# Exploring an antibody's interface with a DUF427 domain-containing protein

The target, a DUF427 domain-containing protein (residues unprefixed): MAKAVWKGATLAESDRYEVVEGNVYFPPEALNQAYFQPSDTHTVCGWKGTASYYPIVVNGEVNRDAAWYYPDPKPAAANIKGYVAFWRGVQVTR

The starting antibody Fv (heavy chain H:, light chain L:, each numbered sequentially): VH: QVQLVQSGAEVKKPGASVKVSCKAFGYTFTYYFMHWVRQAPGQGLEWVGWINPQDGVTNYAQKFQGRVTMTRDTSISTAYMELSRLRSDDTAVYYCARLDIFFNRLGIWGQGTMVTVSS VL: DIQMTQSPSSVSASVGDRVTIACRASESIGHSLNWYQQRPGKAPQLLIYAASSLKSGVPSRFSGSGSGTDFTLTINSLQPEDFATYYCQQNNYKSVTFGGGTKLEIK

Folding the sequences together gives this model.
Amino acid sequence: MAKAVWKGATLAESDRYEVVEGNVYFPPEALNQAYFQPSDTHTVCGWKGTASYYPIVVNGEVNRDAAWYYPDPKPAAANIKGYVAFWRGVQVTR
Amino acid sequence: QVQLVQSGAEVKKPGASVKVSCKAFGYTFTYYFMHWVRQAPGQGLEWVGWINPQDGVTNYAQKFQGRVTMTRDTSISTAYMELSRLRSDDTAVYYCARLDIFFNRLGIWGQGTMVTVSS
Amino acid sequence: DIQMTQSPSSVSASVGDRVTIACRASESIGHSLNWYQQRPGKAPQLLIYAASSLKSGVPSRFSGSGSGTDFTLTINSLQPEDFATYYCQQNNYKSVTFGGGTKLEIK
């Protein structure tokens, strides 16, 4: 069971997840989308593709770009298509 | 299966209120914003607003501000839209629709609720 | 609010024809445009999201293109079930706006 928590809010919880480069990637159905907001932030990874980033909002507090995912990954990262990973102080446990 | 099931058709007089329900099945109700969209007979789609079922925060289209109230009951996975001071041009089919924020799309729609306002 | 202008308002066409429907936003929306199909008496159904991505299960005769302010839905080789009304839609998270719709009718 993997779990992502920030400021007491469970952002994701799943017994299905992937681990890539030490990061836990949660399937899209495991996400509490009520805690996310849209963003235009992107980065490029040579072998995974273009990552999209989302802020997390809990009780009016914003953690900018604290979640990322690959909507259209390169073939070597196909197993994490649409899966979301967290950083910037989000507590991730397995 | 993921689906949204709405309450039955309503007939109301001008000046009354109507409350339409939308019950969610097959997913965690509090995880997704719920939108409401209406369609007058022979007309296009018109956005009414959304509710965040997690905390009950709402956002209404300016046209409906002051007349619409969106609520939810998380214990029965049900969203509600109440429209007050009804007039004949509120006659429409009212839909609930679930937002997928990552793809910015309304992928799951209720079957619609016909509300008829007539004297 | 972002205005969504859809044209034409109606099209008469025959089975097998190619149809193109246009949608214009009053300001740039990047690729954040969706297309919905609504058959008579039914709820709208998502066809295309992010301007050009087909929802799973949508036939490949449907395609979308465009970015910024100008977008197009194309239906190749019309089938009888394609006679419906089509809506474009944007969501900037402040408001949701639909185009006025394009009714596709059998000739």

All structures and binding outcomes here are computed predictions, not measurements.

## H:Phe102 to Leu, L:Ser32 to Lys

H:Phe102 nestles among the target's Leu31, Gln33, Phe36, Tyr54, Tyr69 and Val84, while L:Ser32 has no steady partner. Should we prioritize leucine and lysine here?

Yes, predicted binding rises, and this design becomes the incumbent, on which we build. Leucine keeps most of the packing and the backbone hydrogen bonds to Tyr54 and Tyr69. Lysine adds a salt bridge to Asp40, a plausible contributor.

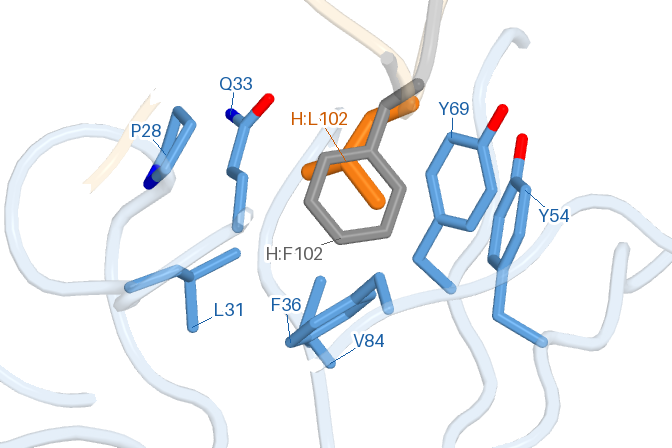
H:Phe102 to Leu near Phe36, Tyr54 and Tyr69, with the old side chain gray, the new orange and target residues blue. Dashes in these pictures mark polar contacts in a single prediction; the discussion ignores those that don't recur across predictions.

## H:Leu99 to Ile, H:Ile101 to Leu

H:Leu99 grazes Gln33. H:Ile101 lies against Gln33, Phe36 and Gln37, with backbone hydrogen bonds to Gln33 and Tyr54. Does exchanging these isomers affect binding?

It seems to: predicted binding weakens sharply, and no reliable pose emerges. Size and hydrophobicity are conserved, so branching may matter.

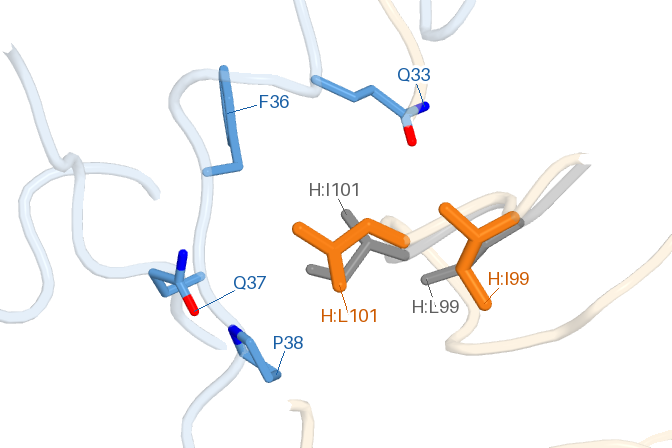
H:Leu99 to Ile and H:Ile101 to Leu near Gln33 and Phe36.

## H:Thr30 to Tyr, H:Ile101 to Arg

H:Thr30 brushes Asn32 and Ala34, and H:Ile101 rests on Phe36 and Gln37. Would tyrosine and arginine hurt the grip?

Yes, severely, in the prediction. The placement is uncertain, but a long, charged arginine may suit isoleucine's site poorly.

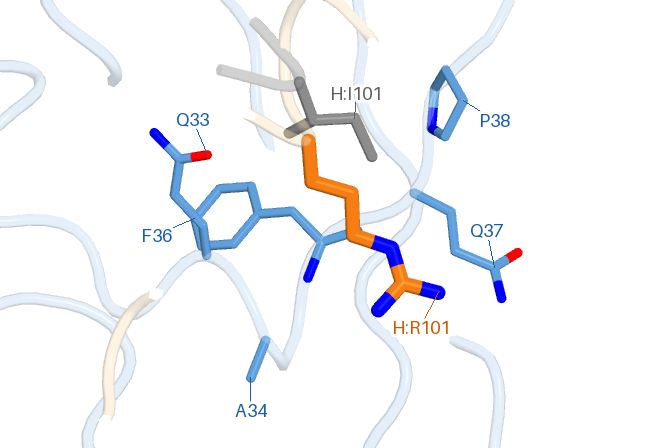
H:Ile101 to Arg beside Gln33, Phe36 and Gln37.

## H:Tyr31 to Phe, H:Tyr32 to Arg, H:Leu99 to Ile

H:Tyr31 leans on Leu31 and Asn32, and the other two meet Gln33. Suppose we swap all three: is that an upgrade?

No, a predicted downgrade. H:Arg32 hydrogen-bonds to the backbones of Pro28 and Leu31, but the antibody shifts, and H:Asp100 and H:Ile101 lose their hydrogen bonds to Gln33. The new contacts apparently cannot compensate.

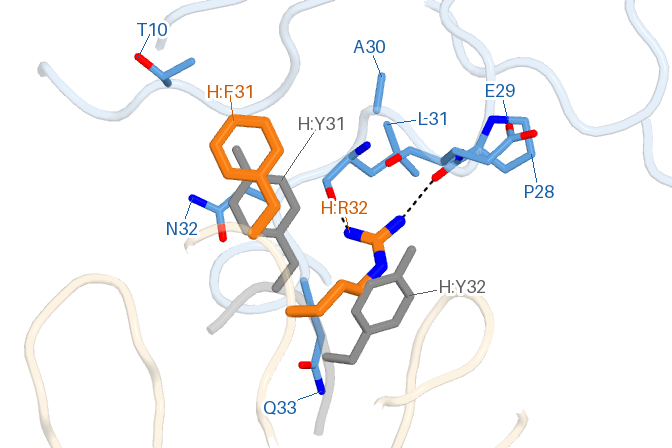
H:Tyr31 to Phe and H:Tyr32 to Arg near Pro28, Leu31 and Gln33.

## H:Tyr31 to Met, H:Tyr32 to His

These tyrosines cover Leu31, Asn32 and Gln33. Which way does binding move with methionine and histidine?

Downward, as modelled. H:His32 still meets Gln33, but H:Met31 misses Leu31, and H:Leu102 leaves Phe36 and Val84. Thinner packing may be responsible.

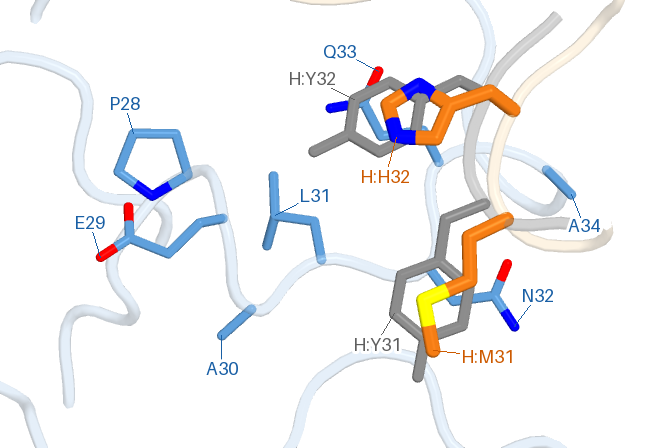
H:Tyr31 to Met and H:Tyr32 to His along Leu31, Asn32 and Gln33.

## H:Tyr32 to Thr, H:Ile101 to Val

Both existing residues press against Gln33. How do the smaller threonine and valine look for binding?

Very poor: predicted binding deteriorates greatly, with no dependable pose. Shrinking both may leave Gln33 too little support.

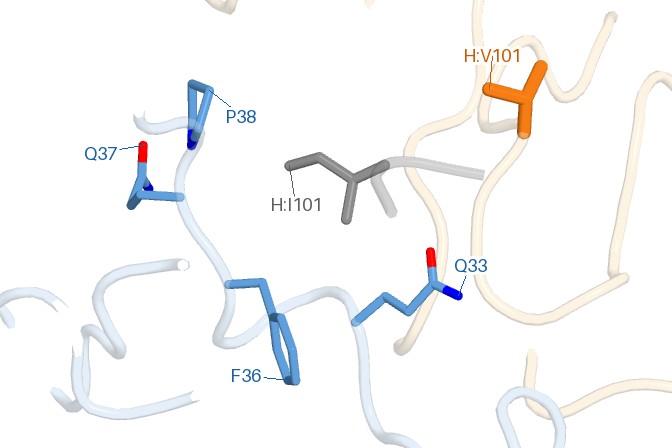
H:Ile101 to Val, overlaid on the incumbent's pose near Gln33 and Phe36.

## H:Tyr31 to Ile, H:Ile101 to Gln, L:Tyr93 to Phe

H:Tyr31 contacts Leu31 and Asn32, H:Ile101 sits by Phe36, and L:Tyr93 covers Pro38. Should this trio be a priority?

No, expected binding falls steeply. Without a trustworthy pose, we can only suspect that polar glutamine is a poor partner for Phe36.

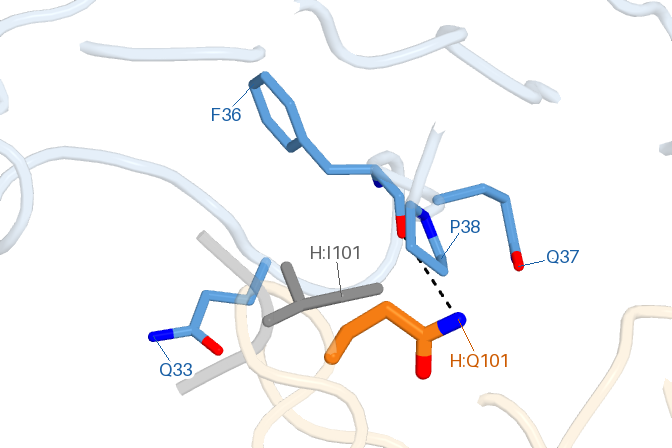
H:Ile101 to Gln beside Phe36 and Gln37.

## H:Phe33 to Trp, H:Asp100 to Arg, H:Phe103 to Thr

H:Phe33 touches Ala34, H:Asp100 hydrogen-bonds to Gln33, and H:Phe103 lies on Tyr69 and Pro71. Do these replacements affect binding?

They seem to: computed binding is far weaker and the placement unresolved. Added bulk, reversed charge and a lost ring are all possible causes.

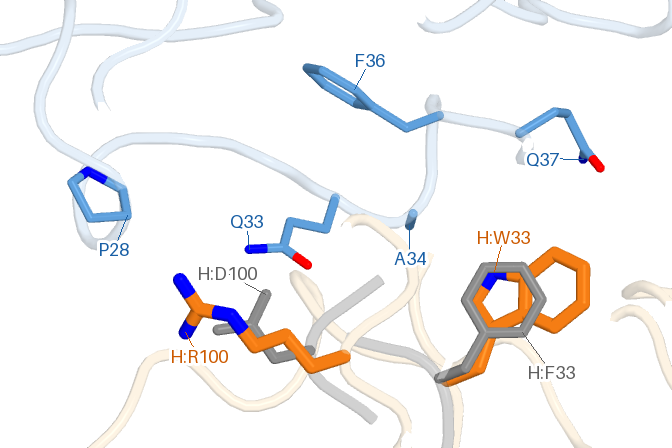
H:Phe33 to Trp and H:Asp100 to Arg near Gln33 and Ala34.

## H:Phe33 to Tyr, H:Asp100 to Asn

Again the partners are Ala34 and Gln33. Would adding a hydroxyl and removing a charge hurt the grip?

No, the predicted grip improves, giving a new incumbent. H:Tyr33 keeps Ala34 and H:Ile101 gains packing against Tyr54, yet H:Asn100 only skims Gln33 and H:Leu102 sheds packing. The contacts do not readily explain the gain.

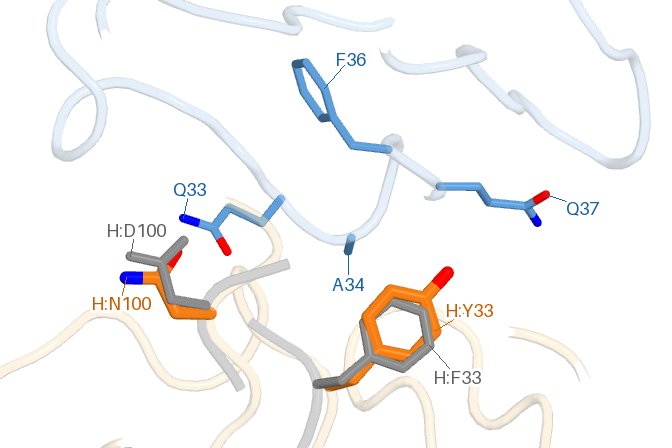
H:Phe33 to Tyr and H:Asp100 to Asn near Gln33 and Ala34.

## H:Tyr31 to His, H:Asn100 to Asp

H:Tyr31 rests on Leu31 and Asn32, while H:Asn100 skims Gln33. Suppose histidine comes in and aspartate returns: an upgrade?

No, more of a wash in the prediction, so the incumbent stays. Histidine hydrogen-bonds to the Leu31 backbone and aspartate to Gln33, perhaps merely repaying the cost of shedding water.

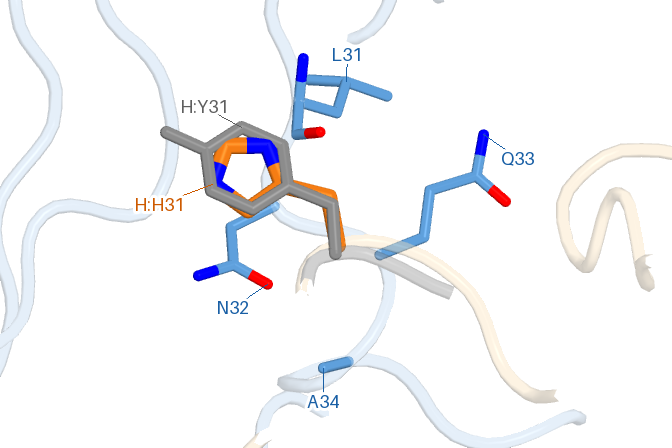
H:Tyr31 to His beside Leu31 and Asn32.

## H:Tyr33 to Met, H:Asn104 to Phe

H:Tyr33 meets Ala34, and H:Asn104 meets Pro38. In which direction do methionine and phenylalanine take binding?

Downward, by prediction. Methionine keeps Ala34, and phenylalanine adds Gln37 and Tyr54, but the pose moves, parting H:Gln54 from Ala34 and H:Ile101 from Gln37. The new ring may displace its neighbors.

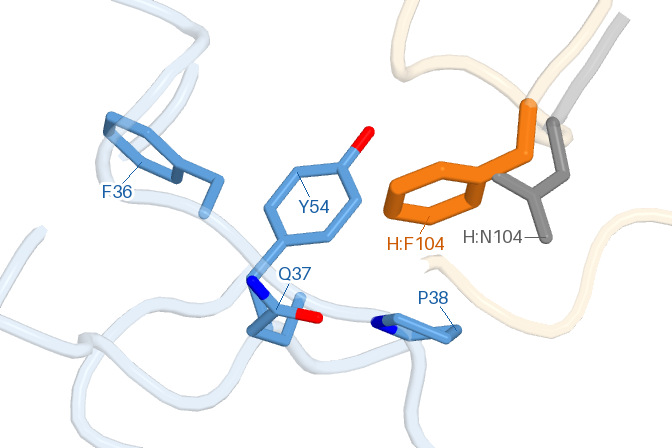
H:Asn104 to Phe near Gln37, Pro38 and Tyr54.

## H:Thr30 to Ser, H:Tyr31 to His, L:Tyr93 to Leu

The heavy-chain pair borders Asn32, and L:Tyr93 covers Pro38. How does this combination look?

Promising: predicted binding improves, and it becomes the incumbent. Serine stays peripheral, histidine hydrogen-bonds to Asn32, and leucine spans Pro38 and Ser39. H:Ile101 also regains its backbone bond to Tyr54. Several small gains may be adding up.

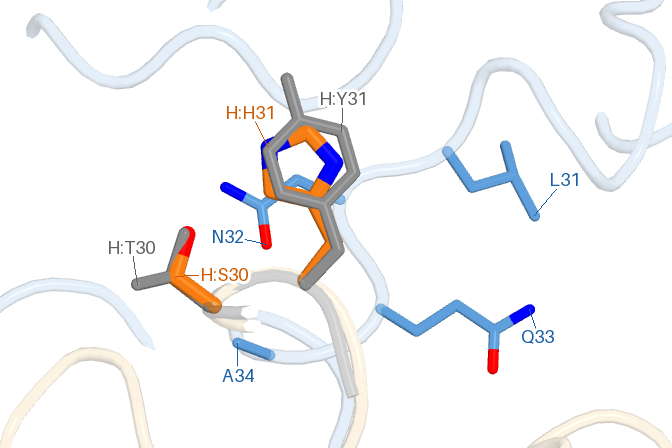
H:Thr30 to Ser and H:Tyr31 to His near Asn32 and Ala34.

## L:Ser53 to Arg, L:Leu93 to Trp

L:Ser53 makes no lasting contact, while L:Leu93 touches Pro38 and Ser39. Should we prioritize arginine and tryptophan?

Yes, computed binding rises, and both carry forward. Arginine forms a salt bridge with Asp72 and hydrogen-bonds to the Pro71 backbone, while tryptophan spreads over Gln37 and Pro38. Longer reach and a broader surface may both help.

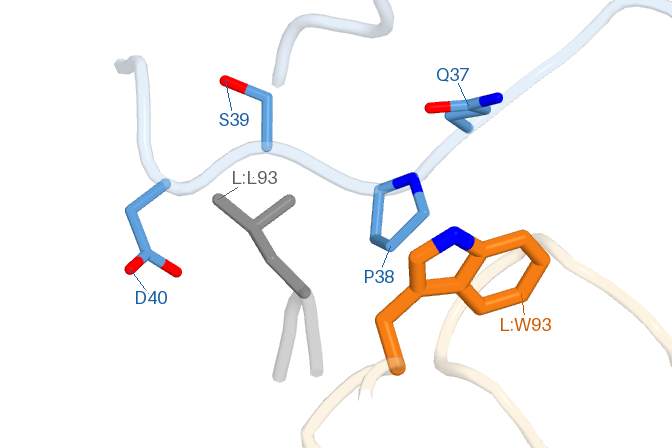
L:Leu93 to Trp beside Gln37 and Pro38.

## H:Asn100 to Thr, L:Lys32 to His

H:Asn100 scarcely reaches Gln33, and L:Lys32 pairs with Asp40. Do threonine and histidine make a difference?

They seem to: predicted binding drops drastically, leaving no credible pose. Shorter, mostly neutral histidine probably forfeits the salt bridge, though threonine may also disturb its loop.

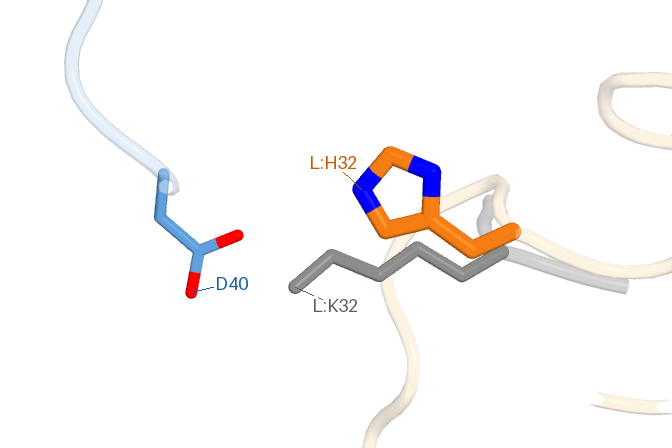
L:Lys32 to His, overlaid on the incumbent's pose near Asp40.

## H:Asn100 to Asp, H:Ile101 to Val

Both positions adjoin Gln33, and H:Ile101 also meets Phe36 and Gln37. Would aspartate and valine hurt the grip?

Yes, modelled binding weakens. Aspartate hydrogen-bonds to Gln33, while valine keeps its backbone bond to that residue but stops packing against it. Other contacts are gained, so the cause is unclear.

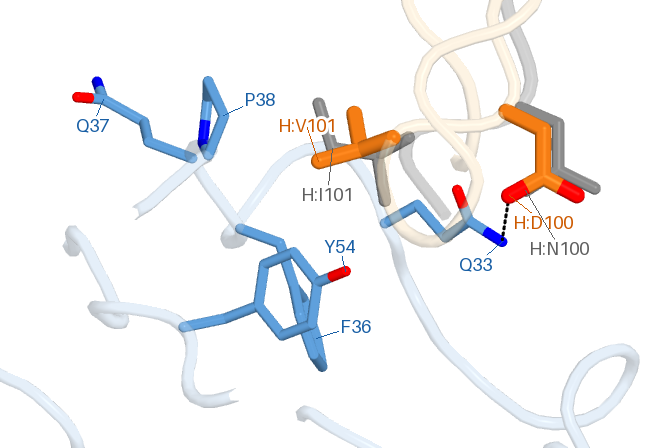
H:Asn100 to Asp and H:Ile101 to Val near Gln33, Phe36 and Tyr54.

## H:Pro53 to Leu, H:Ile101 to Val, L:Lys55 to His

Of these, only H:Ile101 steadily touches the target, at Gln33, Phe36 and Gln37. Is swapping all three an upgrade?

No, a predicted wash, and the incumbent remains. Valine's packing narrows to Phe36, and the other two replacements find no steady partner. H:Leu102 gains Leu31 and a backbone bond to Tyr54, which may compensate, although similar gains do not rescue the previous design.

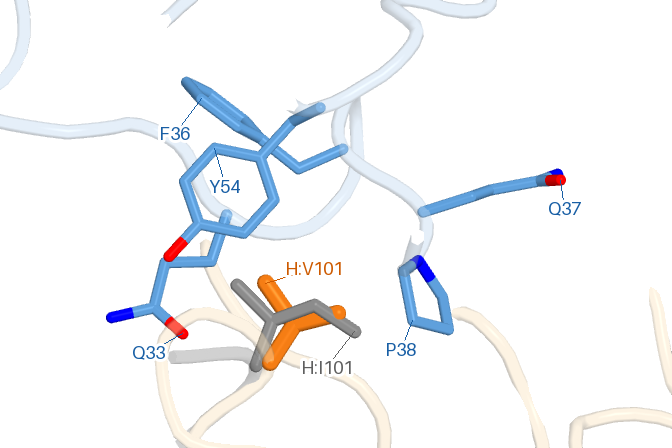
H:Ile101 to Val beside Gln33 and Phe36.

## H:Tyr32 to Arg, H:Tyr33 to Phe

H:Tyr32 lies against Gln33, while H:Tyr33 touches Ala34 and hydrogen-bonds to the Phe36 backbone. Which way does binding go with arginine and phenylalanine?

Steeply downward in the prediction, with no convincing pose. Losing one tyrosine's ring and the other's hydroxyl may loosen the hold on this stretch.

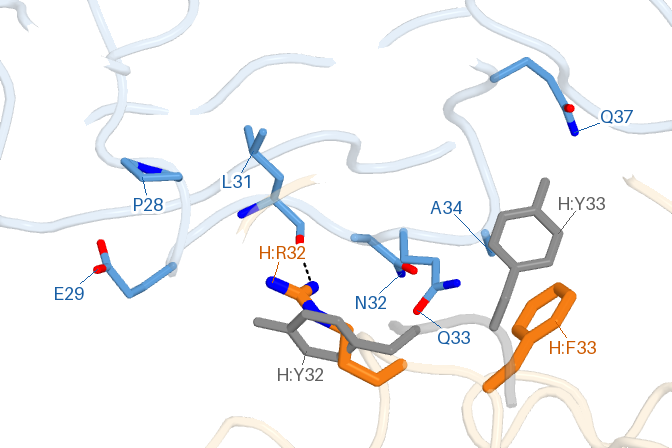
H:Tyr32 to Arg and H:Tyr33 to Phe near Gln33 and Ala34.

## What the target wants

The best design is the incumbent completed by L:Ser53 to Arg and L:Leu93 to Trp. It also carries H:Ser30, H:His31, H:Tyr33, H:Asn100, H:Leu102 and L:Lys32, and is predicted to bind far better than the start.

Its sequence: VH: QVQLVQSGAEVKKPGASVKVSCKAFGYTFSHYYMHWVRQAPGQGLEWVGWINPQDGVTNYAQKFQGRVTMTRDTSISTAYMELSRLRSDDTAVYYCARLNILFNRLGIWGQGTMVTVSS VL: DIQMTQSPSSVSASVGDRVTIACRASESIGHKLNWYQQRPGKAPQLLIYAASRLKSGVPSRFSGSGSGTDFTLTINSLQPEDFATYYCQQNNWKSVTFGGGTKLEIK

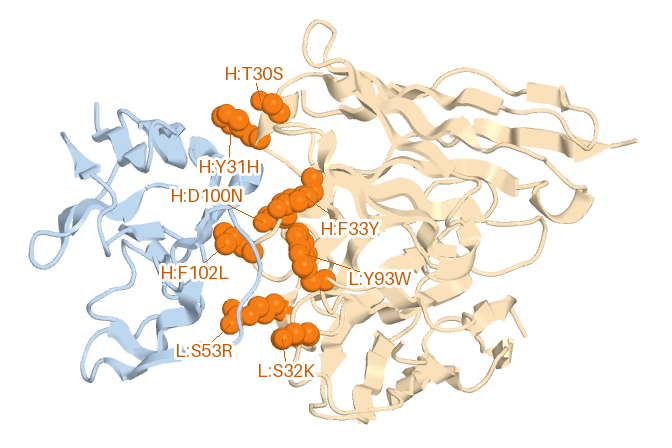
The final complex, with the target pale blue, the binder pale orange and changed side chains as orange spheres.

The predictions favor a close fit along the target from Asn32 to Pro38. Histidine or tyrosine at H:31 makes backbone bonds to Gln33 and Ala34, supported by H:Tyr32, H:Tyr33 and the polar H:Gln54. Hydrophobic H:Ile101 meets Phe36, H:Leu102 and H:Phe103 cover Tyr54, Tyr69 and Pro71, and a broad ring at L:93 covers Pro38. At the edges, long positive side chains at L:32 and L:53 complement Asp40 and Asp72.

Because replacements always come in groups, single-position lessons remain inferences. Still, the predictions discourage replacing H:Tyr32, giving up L:Lys32, or straying from asparagine or aspartate at H:100. They favor keeping H:Ile101, where valine is tolerated in only one setting, and avoiding extra contacts that come at the price of a shifted pose.